Designing a minibinder against YflT

How does a small helical protein grip a surface where charged and greasy groups lie side by side? This site on the heat induced stress protein YflT, from Microvirga, spreads acidic, basic and hydrophobic side chains across helices, strands and loops. A binder must cover the nonpolar patches while leaving each charge either a partner or access to water.

Target sequence: MTKTVTSLFHSVRHAETAARRLEQAGIPKHEIDIWSEPINLAPLLEDGGVSRADAHAYAEGVMRGGSVIIVSCANDKVAEVVRILDDEGVLDLDEQQASWRSEGWEGPEAERPERESHGRFRIQTREDRPDDRPGDWTLHE

Starting binder, with 71 residues and three helices: SDAEAERANQRLFKAYYRLFKAGREDPEEIFRRMERDAERFLRRFPSAYARQLVEFMVRFFREKLERILAQ

Modelled complex:
Amino acid sequence: MTKTVTSLFHSVRHAETAARRLEQAGIPKHEIDIWSEPINLAPLLEDGGVSRADAHAYAEGVMRGGSVIIVSCANDKVAEVVRILDDEGVLDLDEQQASWRSEGWEGPEAERPERESHGRFRIQTREDRPDDRPGDWTLHE
Amino acid sequence: SDAEAERANQRLFKAYYRLFKAGREDPEEIFRRMERDAERFLRRFPSAYARQLVEFMVRFFREKLERILAQ
Repeated sequence: MTKTVTSLFHSVRHAETAARRLEQAGIPKHEIDIWSEPINLAPLLEDGGVSRADAHAYAEGVMRGGSVIIVSCANDKVAEVVRILDDEGVLDLDEQQASWRSEGWEGPEAERPERESHGRFRIQTREDRPDDRPGDWTLHE
Repeated sequence: SDAEAERANQRLFKAYYRLFKAGREDPEEIFRRMERDAERFLRRFPSAYARQLVEFMVRFFREKLERILAQ
């Protein structure tokens, strides 16, 4: 069973440092994606099961100069991945969203704010379903 | 319209992201297929905005291919 761990950092440098530690802990480089541009990030995260509100908050963080790291790993590696990310200064997305909204940001709102407090990470189960083929992109016109 | 291009590109990007992550096919073959789809996409959506979407997609997956091949 594969898990996907999503987190936000202040900068690409922080994310790169975390990625190096994850590689040293045995996570293959191709299972670590760093996003320093917001293009397609929110819809990709939603496809992986991240809420619409959180997905757009991650994209906003990247627009503001941060970087998102997306790590795929076996379930029994999740605790180690989270520990490494936490040590490297991962941001609390709930706190960031609240701060941005107080400044006027109008991203999609959480459906249940008190129940949406997940803190520094979003962890999803990735299903290995090869249902989406590239040719299907035209069917949604 | 650019709205249609954006939605189509989002689907195209997601499909290839899933293919690369699944690890079931030759990543070089996946990348070549993605390049052909990018060409078809631009024929369907010839705008400057659509070109920017494709340029990002190609750059992203080229970098991902390079990481896979370096392992």

All complexes here are modeled, and the binding outcomes are predicted from them rather than measured. Each design mutates the best binder so far, called the parent, and is compared with it.

1. What does Y17->W do? Binder Y17, in helix 1, hydrogen bonds to target D33 and rests against D33 and L44.

Prediction: Binding is expected to stay about the same, and the parent is kept. Tryptophan loses the hydrogen bond but additionally reaches target W35 and I70, so wider nonpolar contact may offset the polar loss.

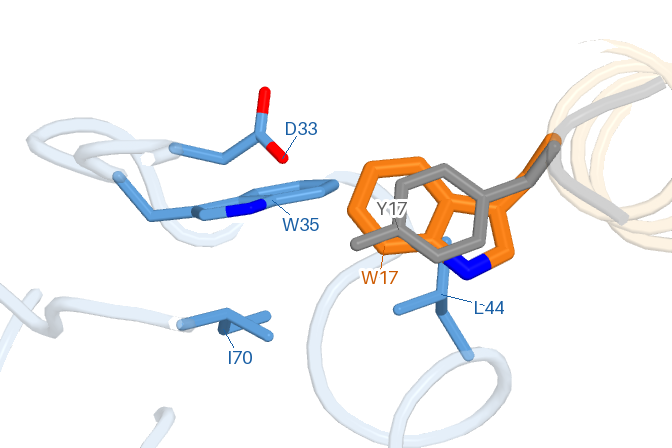
Y17->W with target D33, W35, L44 and I70; the old side chain is gray, the new one orange and target residues blue. The close-ups each come from a single predicted structure, whose polar contacts are dashed; only those that persist from model to model count as bonds in the text.

2. How does K21->A fare? This helix 1 lysine hydrogen bonds to target S72 and lies near target R126.

Prediction: The design is predicted to bind better and becomes the parent. Alanine gives up the hydrogen bond and only grazes R126. Removing a positive charge from beside that arginine probably relieves a repulsion that outweighs the bond.

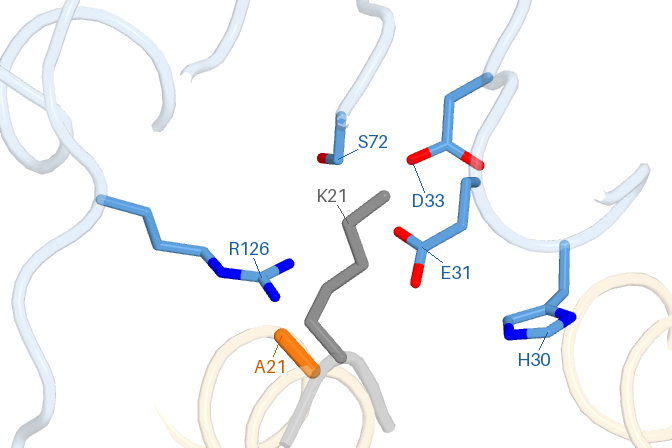
K21->A with target H30, E31, D33, S72 and R126.

3. What follows from Q10->D + R44->Y? Binder Q10, in helix 1, leans on target P43, while R44, in helix 2, has no consistent target partner.

Prediction: The pair outperforms the parent in silico, and both mutations carry forward. D10 keeps the P43 contact and adds a hydrogen bond to target N40, whose amide suits a carboxylate. Y44 just brushes target W137. The hydrogen bond is a plausible cause, but this design alone cannot separate the mutations.

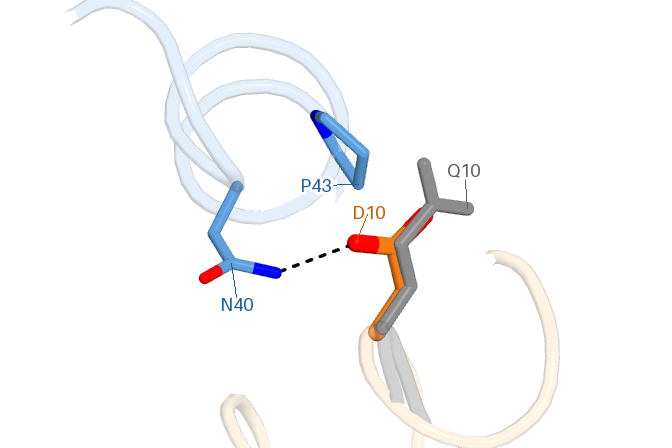
Q10->D with target N40 and P43.

4. What happens with K64->L? From helix 3, the lysine forms a salt bridge with target D33 and a hydrogen bond to the backbone of target H30.

Prediction: The mutation is predicted to diminish binding sharply and is dropped. The binder cannot be placed reliably on the target, so its new contacts are unknown. Leucine can make neither polar interaction, which suggests that they help anchor this helix.

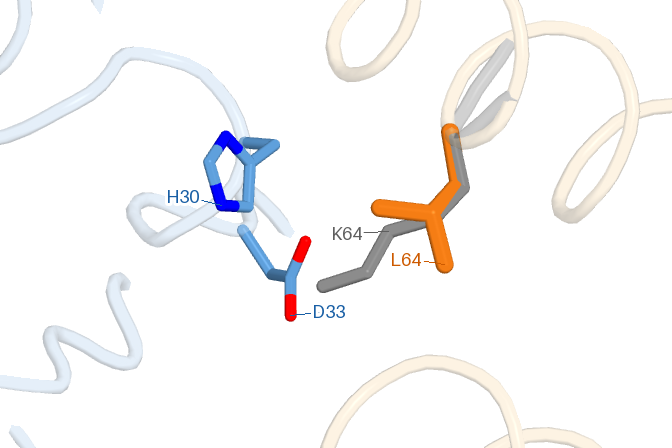
K64->L with target H30 and D33, the variant laid onto the parent's pose.

5. What is the effect of K14->I? This helix 1 lysine lies against target L44 and D47.

Prediction: Isoleucine is predicted to boost binding and joins the parent. It retains both contacts and adds target P43, and a branched hydrocarbon likely fits the proline and leucine better than lysine does. The gain comes although binder R11 loses a hydrogen bond to the target W137 backbone, and binder F13 and L19 lose touch with target L44 and P134, respectively.

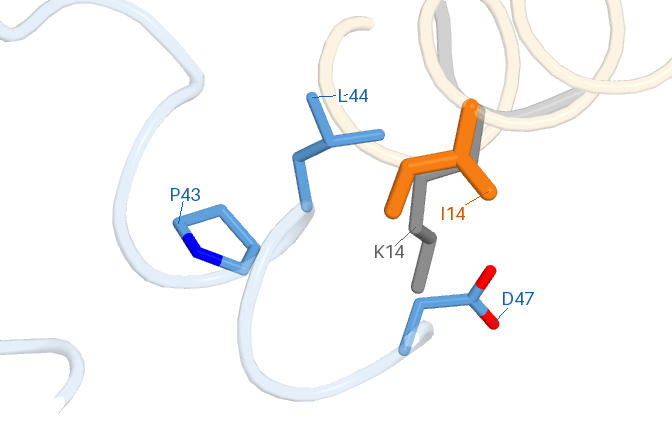
K14->I with target P43, L44 and D47.

6. How does D10->I compare? Binder D10 hydrogen bonds to target N40 and touches target P43.

Prediction: This design underperforms in silico, so D10 stays. Isoleucine meets target L41 and P43, but its side chain cannot hydrogen bond. Binder N9 also loses its bond to N40, binder F13 trades target W35 and N40 for L41 and L44, and binder Q52 reaches target I39. The added nonpolar contacts apparently fail to replace the polar network around N40.

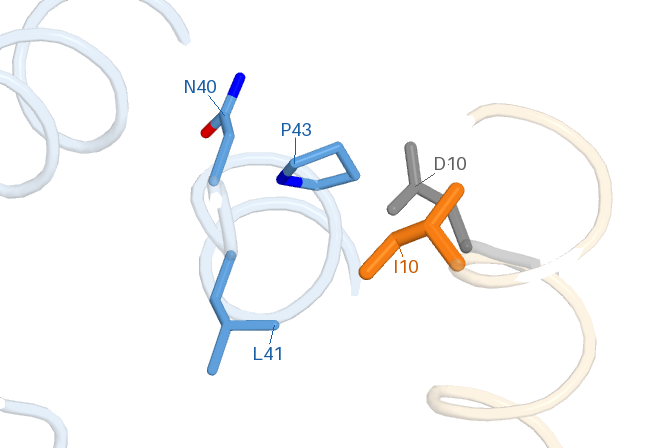
D10->I with target N40, L41 and P43.

7. What does L19->Y change? In the parent, this helix 1 leucine makes no lasting contact with the target.

Prediction: The two designs perform about equally in silico, and leucine is retained. Tyrosine reaches target P134. Aromatic rings often pair well with proline, but this loop contact seems to add little.

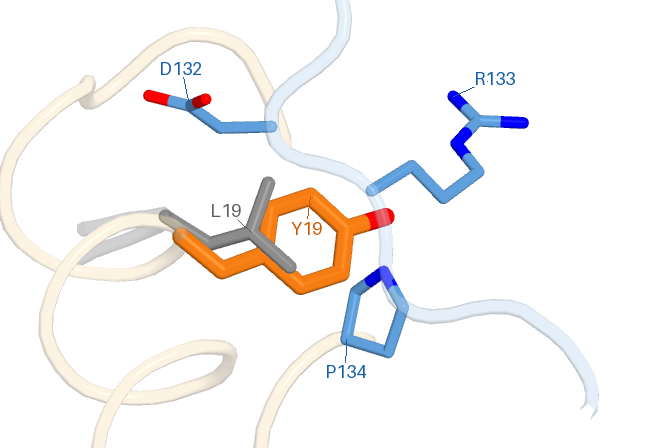
L19->Y with target D132, R133 and P134.

8. What comes of R18->K + R33->N? Binder R18, in helix 1, forms a salt bridge with target D47 and sits against the like-charged target R129. Binder R33, in helix 2, has no regular target contact.

Prediction: Computed binding is essentially unchanged, and neither mutation is kept. K18 preserves the salt bridge and leaves R129, while N33 remains unengaged. Binder R11 regains its bond to the target W137 backbone, and L19 its contact with target P134. The contacts do not explain why these changes bring no gain.

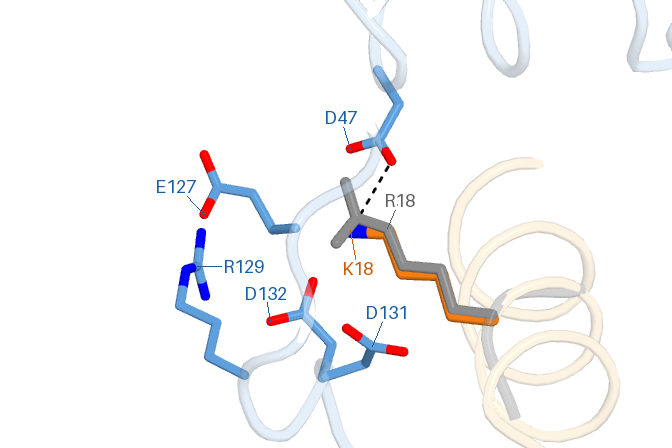
R18->K with target D47, E127, R129, D131 and D132.

9. How does the binder respond to R11->L? This helix 1 arginine lies along target W137.

Prediction: It is predicted to bind about as well as the parent, which stays. Leucine finds no stable partner, and binder L12 also loses contact with W137. These particular contacts appear dispensable, perhaps because other binder residues still meet the tryptophan.

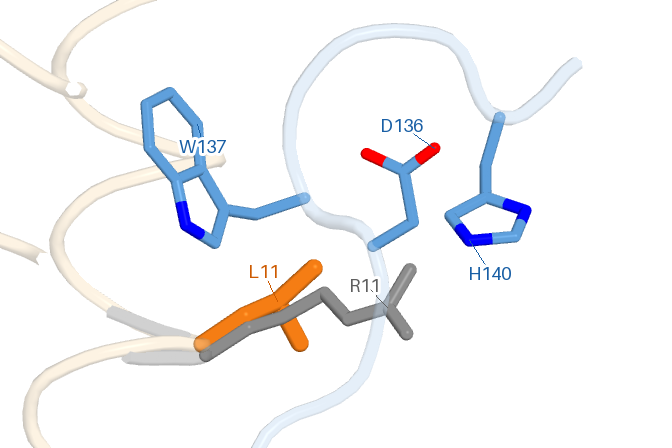
R11->L with target D136, W137 and H140.

10. What about D37->E? Binder D37, in helix 2, makes only glancing contact with target P134 and W137.

Prediction: The mutation is neutral in silico and is not adopted. The longer glutamate hydrogen bonds to W137, and binder R11 gains a bond to that residue's backbone. Such bonds may do little more than replace bonds to water.

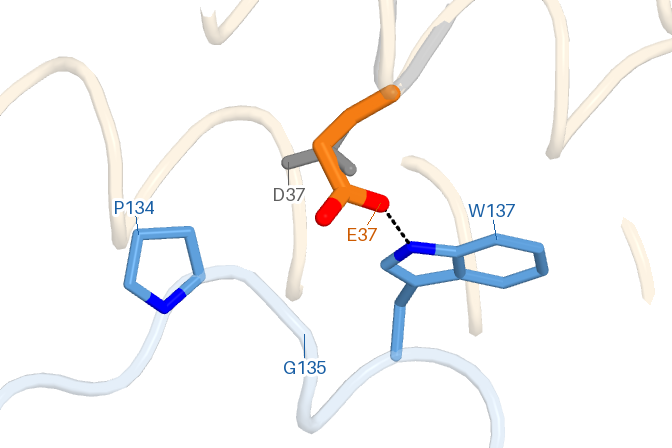
D37->E with target P134, G135 and W137.

11. What does the reversal Y44->R do? In the current parent, binder Y44 has no persistent target contact.

Prediction: Modeled binding holds about level, and the parent keeps Y44. Arginine merely skims target E141, while binder L19 picks up target P134. Since undoing this mutation costs nothing evident, Q10->D probably accounts for the gain in design 3.

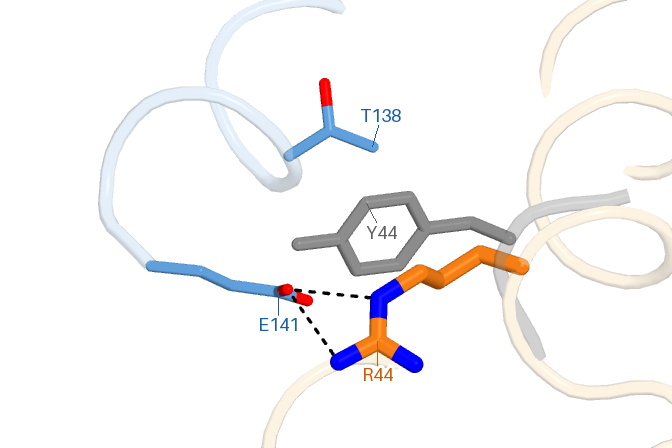
Y44->R with target T138 and E141.

12. How does R11->P fare? The parent's R11 still rests against target W137 from helix 1.

Prediction: The design is predicted to bind far worse and is set aside. The binder adopts a different pose, with P11 against target P43 and E46. Leucine is tolerated here, so losing arginine is an unlikely explanation. Proline lacks the backbone NH needed for helical hydrogen bonding and probably distorts helix 1.

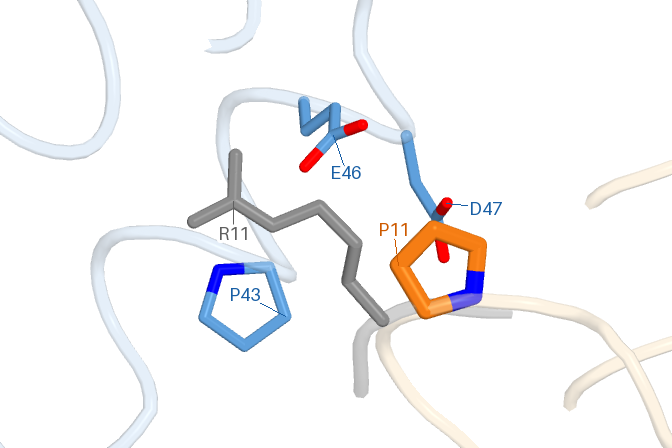
R11->P with target P43, E46 and D47, the parent laid onto the variant's pose.

13. What is the effect of F13->N? This helix 1 phenylalanine sits against target W35 and N40.

Prediction: Asparagine underperforms by a wide margin in silico, so F13 remains. N13 touches and hydrogen bonds to N40 but no longer reaches W35, and the salt bridge from binder R59 to target E37 disappears. A small amide seemingly cannot replace an aromatic ring against tryptophan.

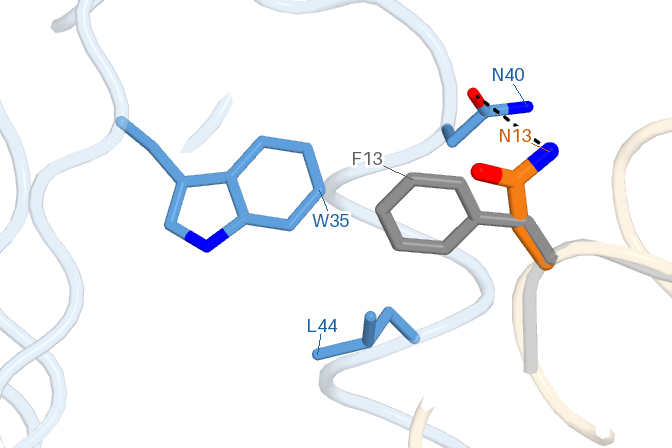
F13->N with target W35, N40 and L44.

14. What happens with R24->E? Binder R24, in the loop after helix 1, forms a salt bridge with target D128.

Prediction: Little change in binding is expected, and the parent stands. Glutamate makes no sustained target contact. The lost bridge may be worth little because it joins loops where water can screen the charges.

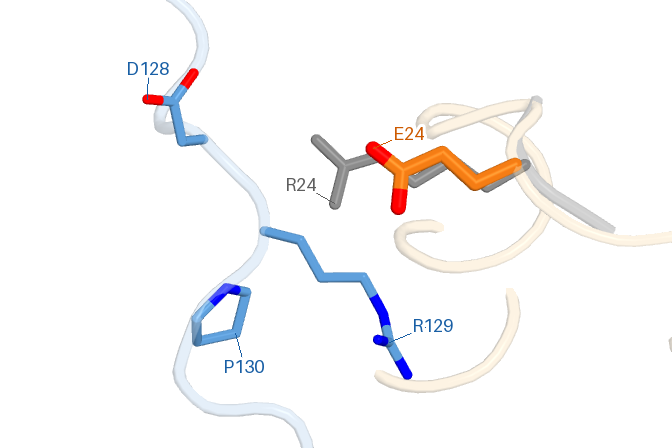
R24->E with target D128, R129 and P130.

15. What follows from L12->P + A15->L? Both sit in helix 1, where L12 contacts target P134 and W137, and A15 contacts P134.

Prediction: Together they are predicted to diminish binding, and neither carries forward. Both new residues touch W137 but not P134, and binder Y44 meets target L139. Proline may strain the helix, or leucine may be too bulky for alanine's place; the paired design cannot tell which matters.

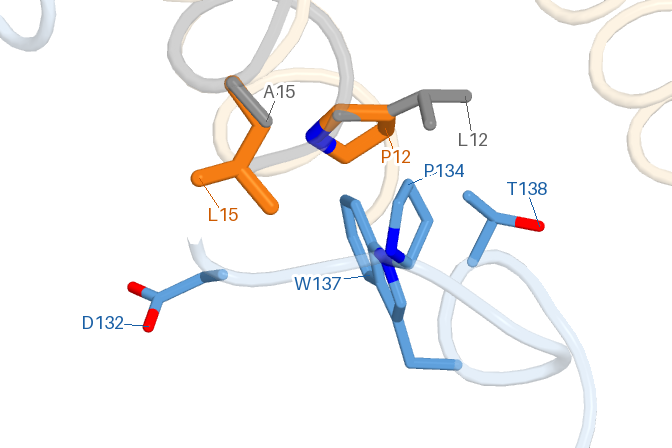
L12->P + A15->L with target D132, P134, W137 and T138.

16. How does K64->R + Q71->H compare? Binder K64 bonds to target D33 and the H30 backbone. Q71, at the binder's end, touches target P28 and hydrogen bonds to H30.

Prediction: The design roughly matches the parent in silico and does not replace it. Arginine keeps both the salt bridge and the backbone bond, while H71 lies against P28 and H30 without the hydrogen bond. Set beside K64->L, this suggests that position 64 needs a positively charged hydrogen bond donor.

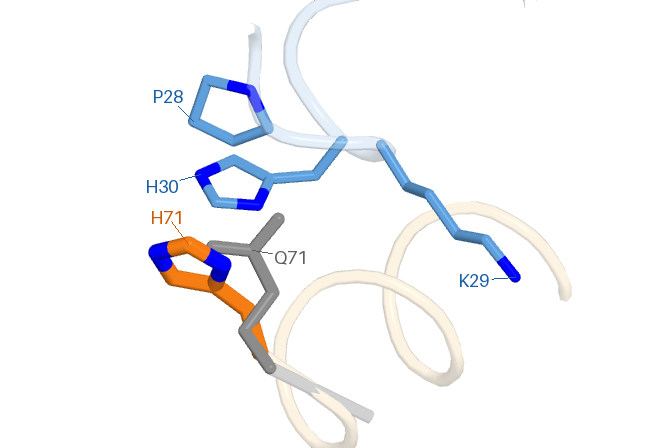
Q71->H with target P28, K29 and H30.

17. What does R24->D do? The parent's loop arginine pairs with target D128.

Prediction: Binding is predicted to be much the same, and R24 is kept. Aspartate has no settled target partner, while binder L19 gains contact with target P134. As with glutamate, the salt bridge appears optional.

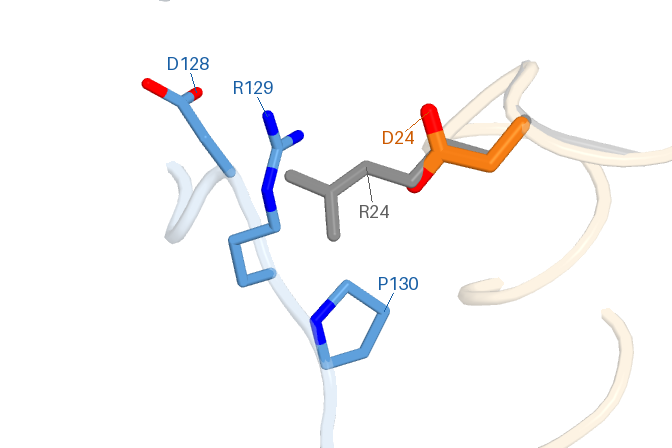
R24->D with target D128, R129 and P130.

The best binder overall is design 5, which carries Q10->D + K14->I + K21->A + R44->Y. It is predicted to bind far better than the start, and its interface is modeled with confidence.

Final sequence: SDAEAERANDRLFIAYYRLFAAGREDPEEIFRRMERDAERFLRYFPSAYARQLVEFMVRFFREKLERILAQ

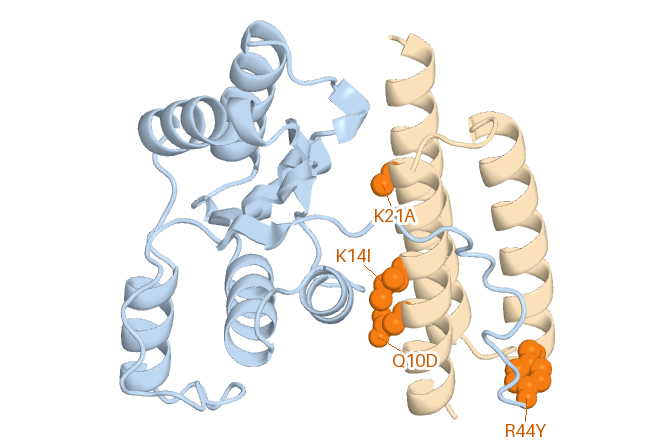
The whole final complex, with the target pale blue, the binder pale orange and side chains that differ from the start as orange spheres.

What does this target want from a binder? Along helix 1, the predictions favor an aromatic ring at position 13 against target W35, a hydrogen bond acceptor such as aspartate at 10 for target N40, a branched hydrophobic side chain at 14 against target P43 and L44, and a small neutral residue at 21 beside target R126. In helix 3, they favor lysine or arginine at 64 to engage target D33 and the H30 backbone. Binder F56 and F60 also meet target W35, and binder R59 and R67 pair with target E37 and D33, though no design tests those positions.

The predictions are largely indifferent to the substitutions tried at binder positions 17, 18, 19, 24, 33, 37, 44 and 71, even when these add a contact. They disfavor proline within helix 1, most clearly at 11, a positive charge at 21, a small polar residue at 13, and hydrocarbons in place of the polar groups at 10 and 64.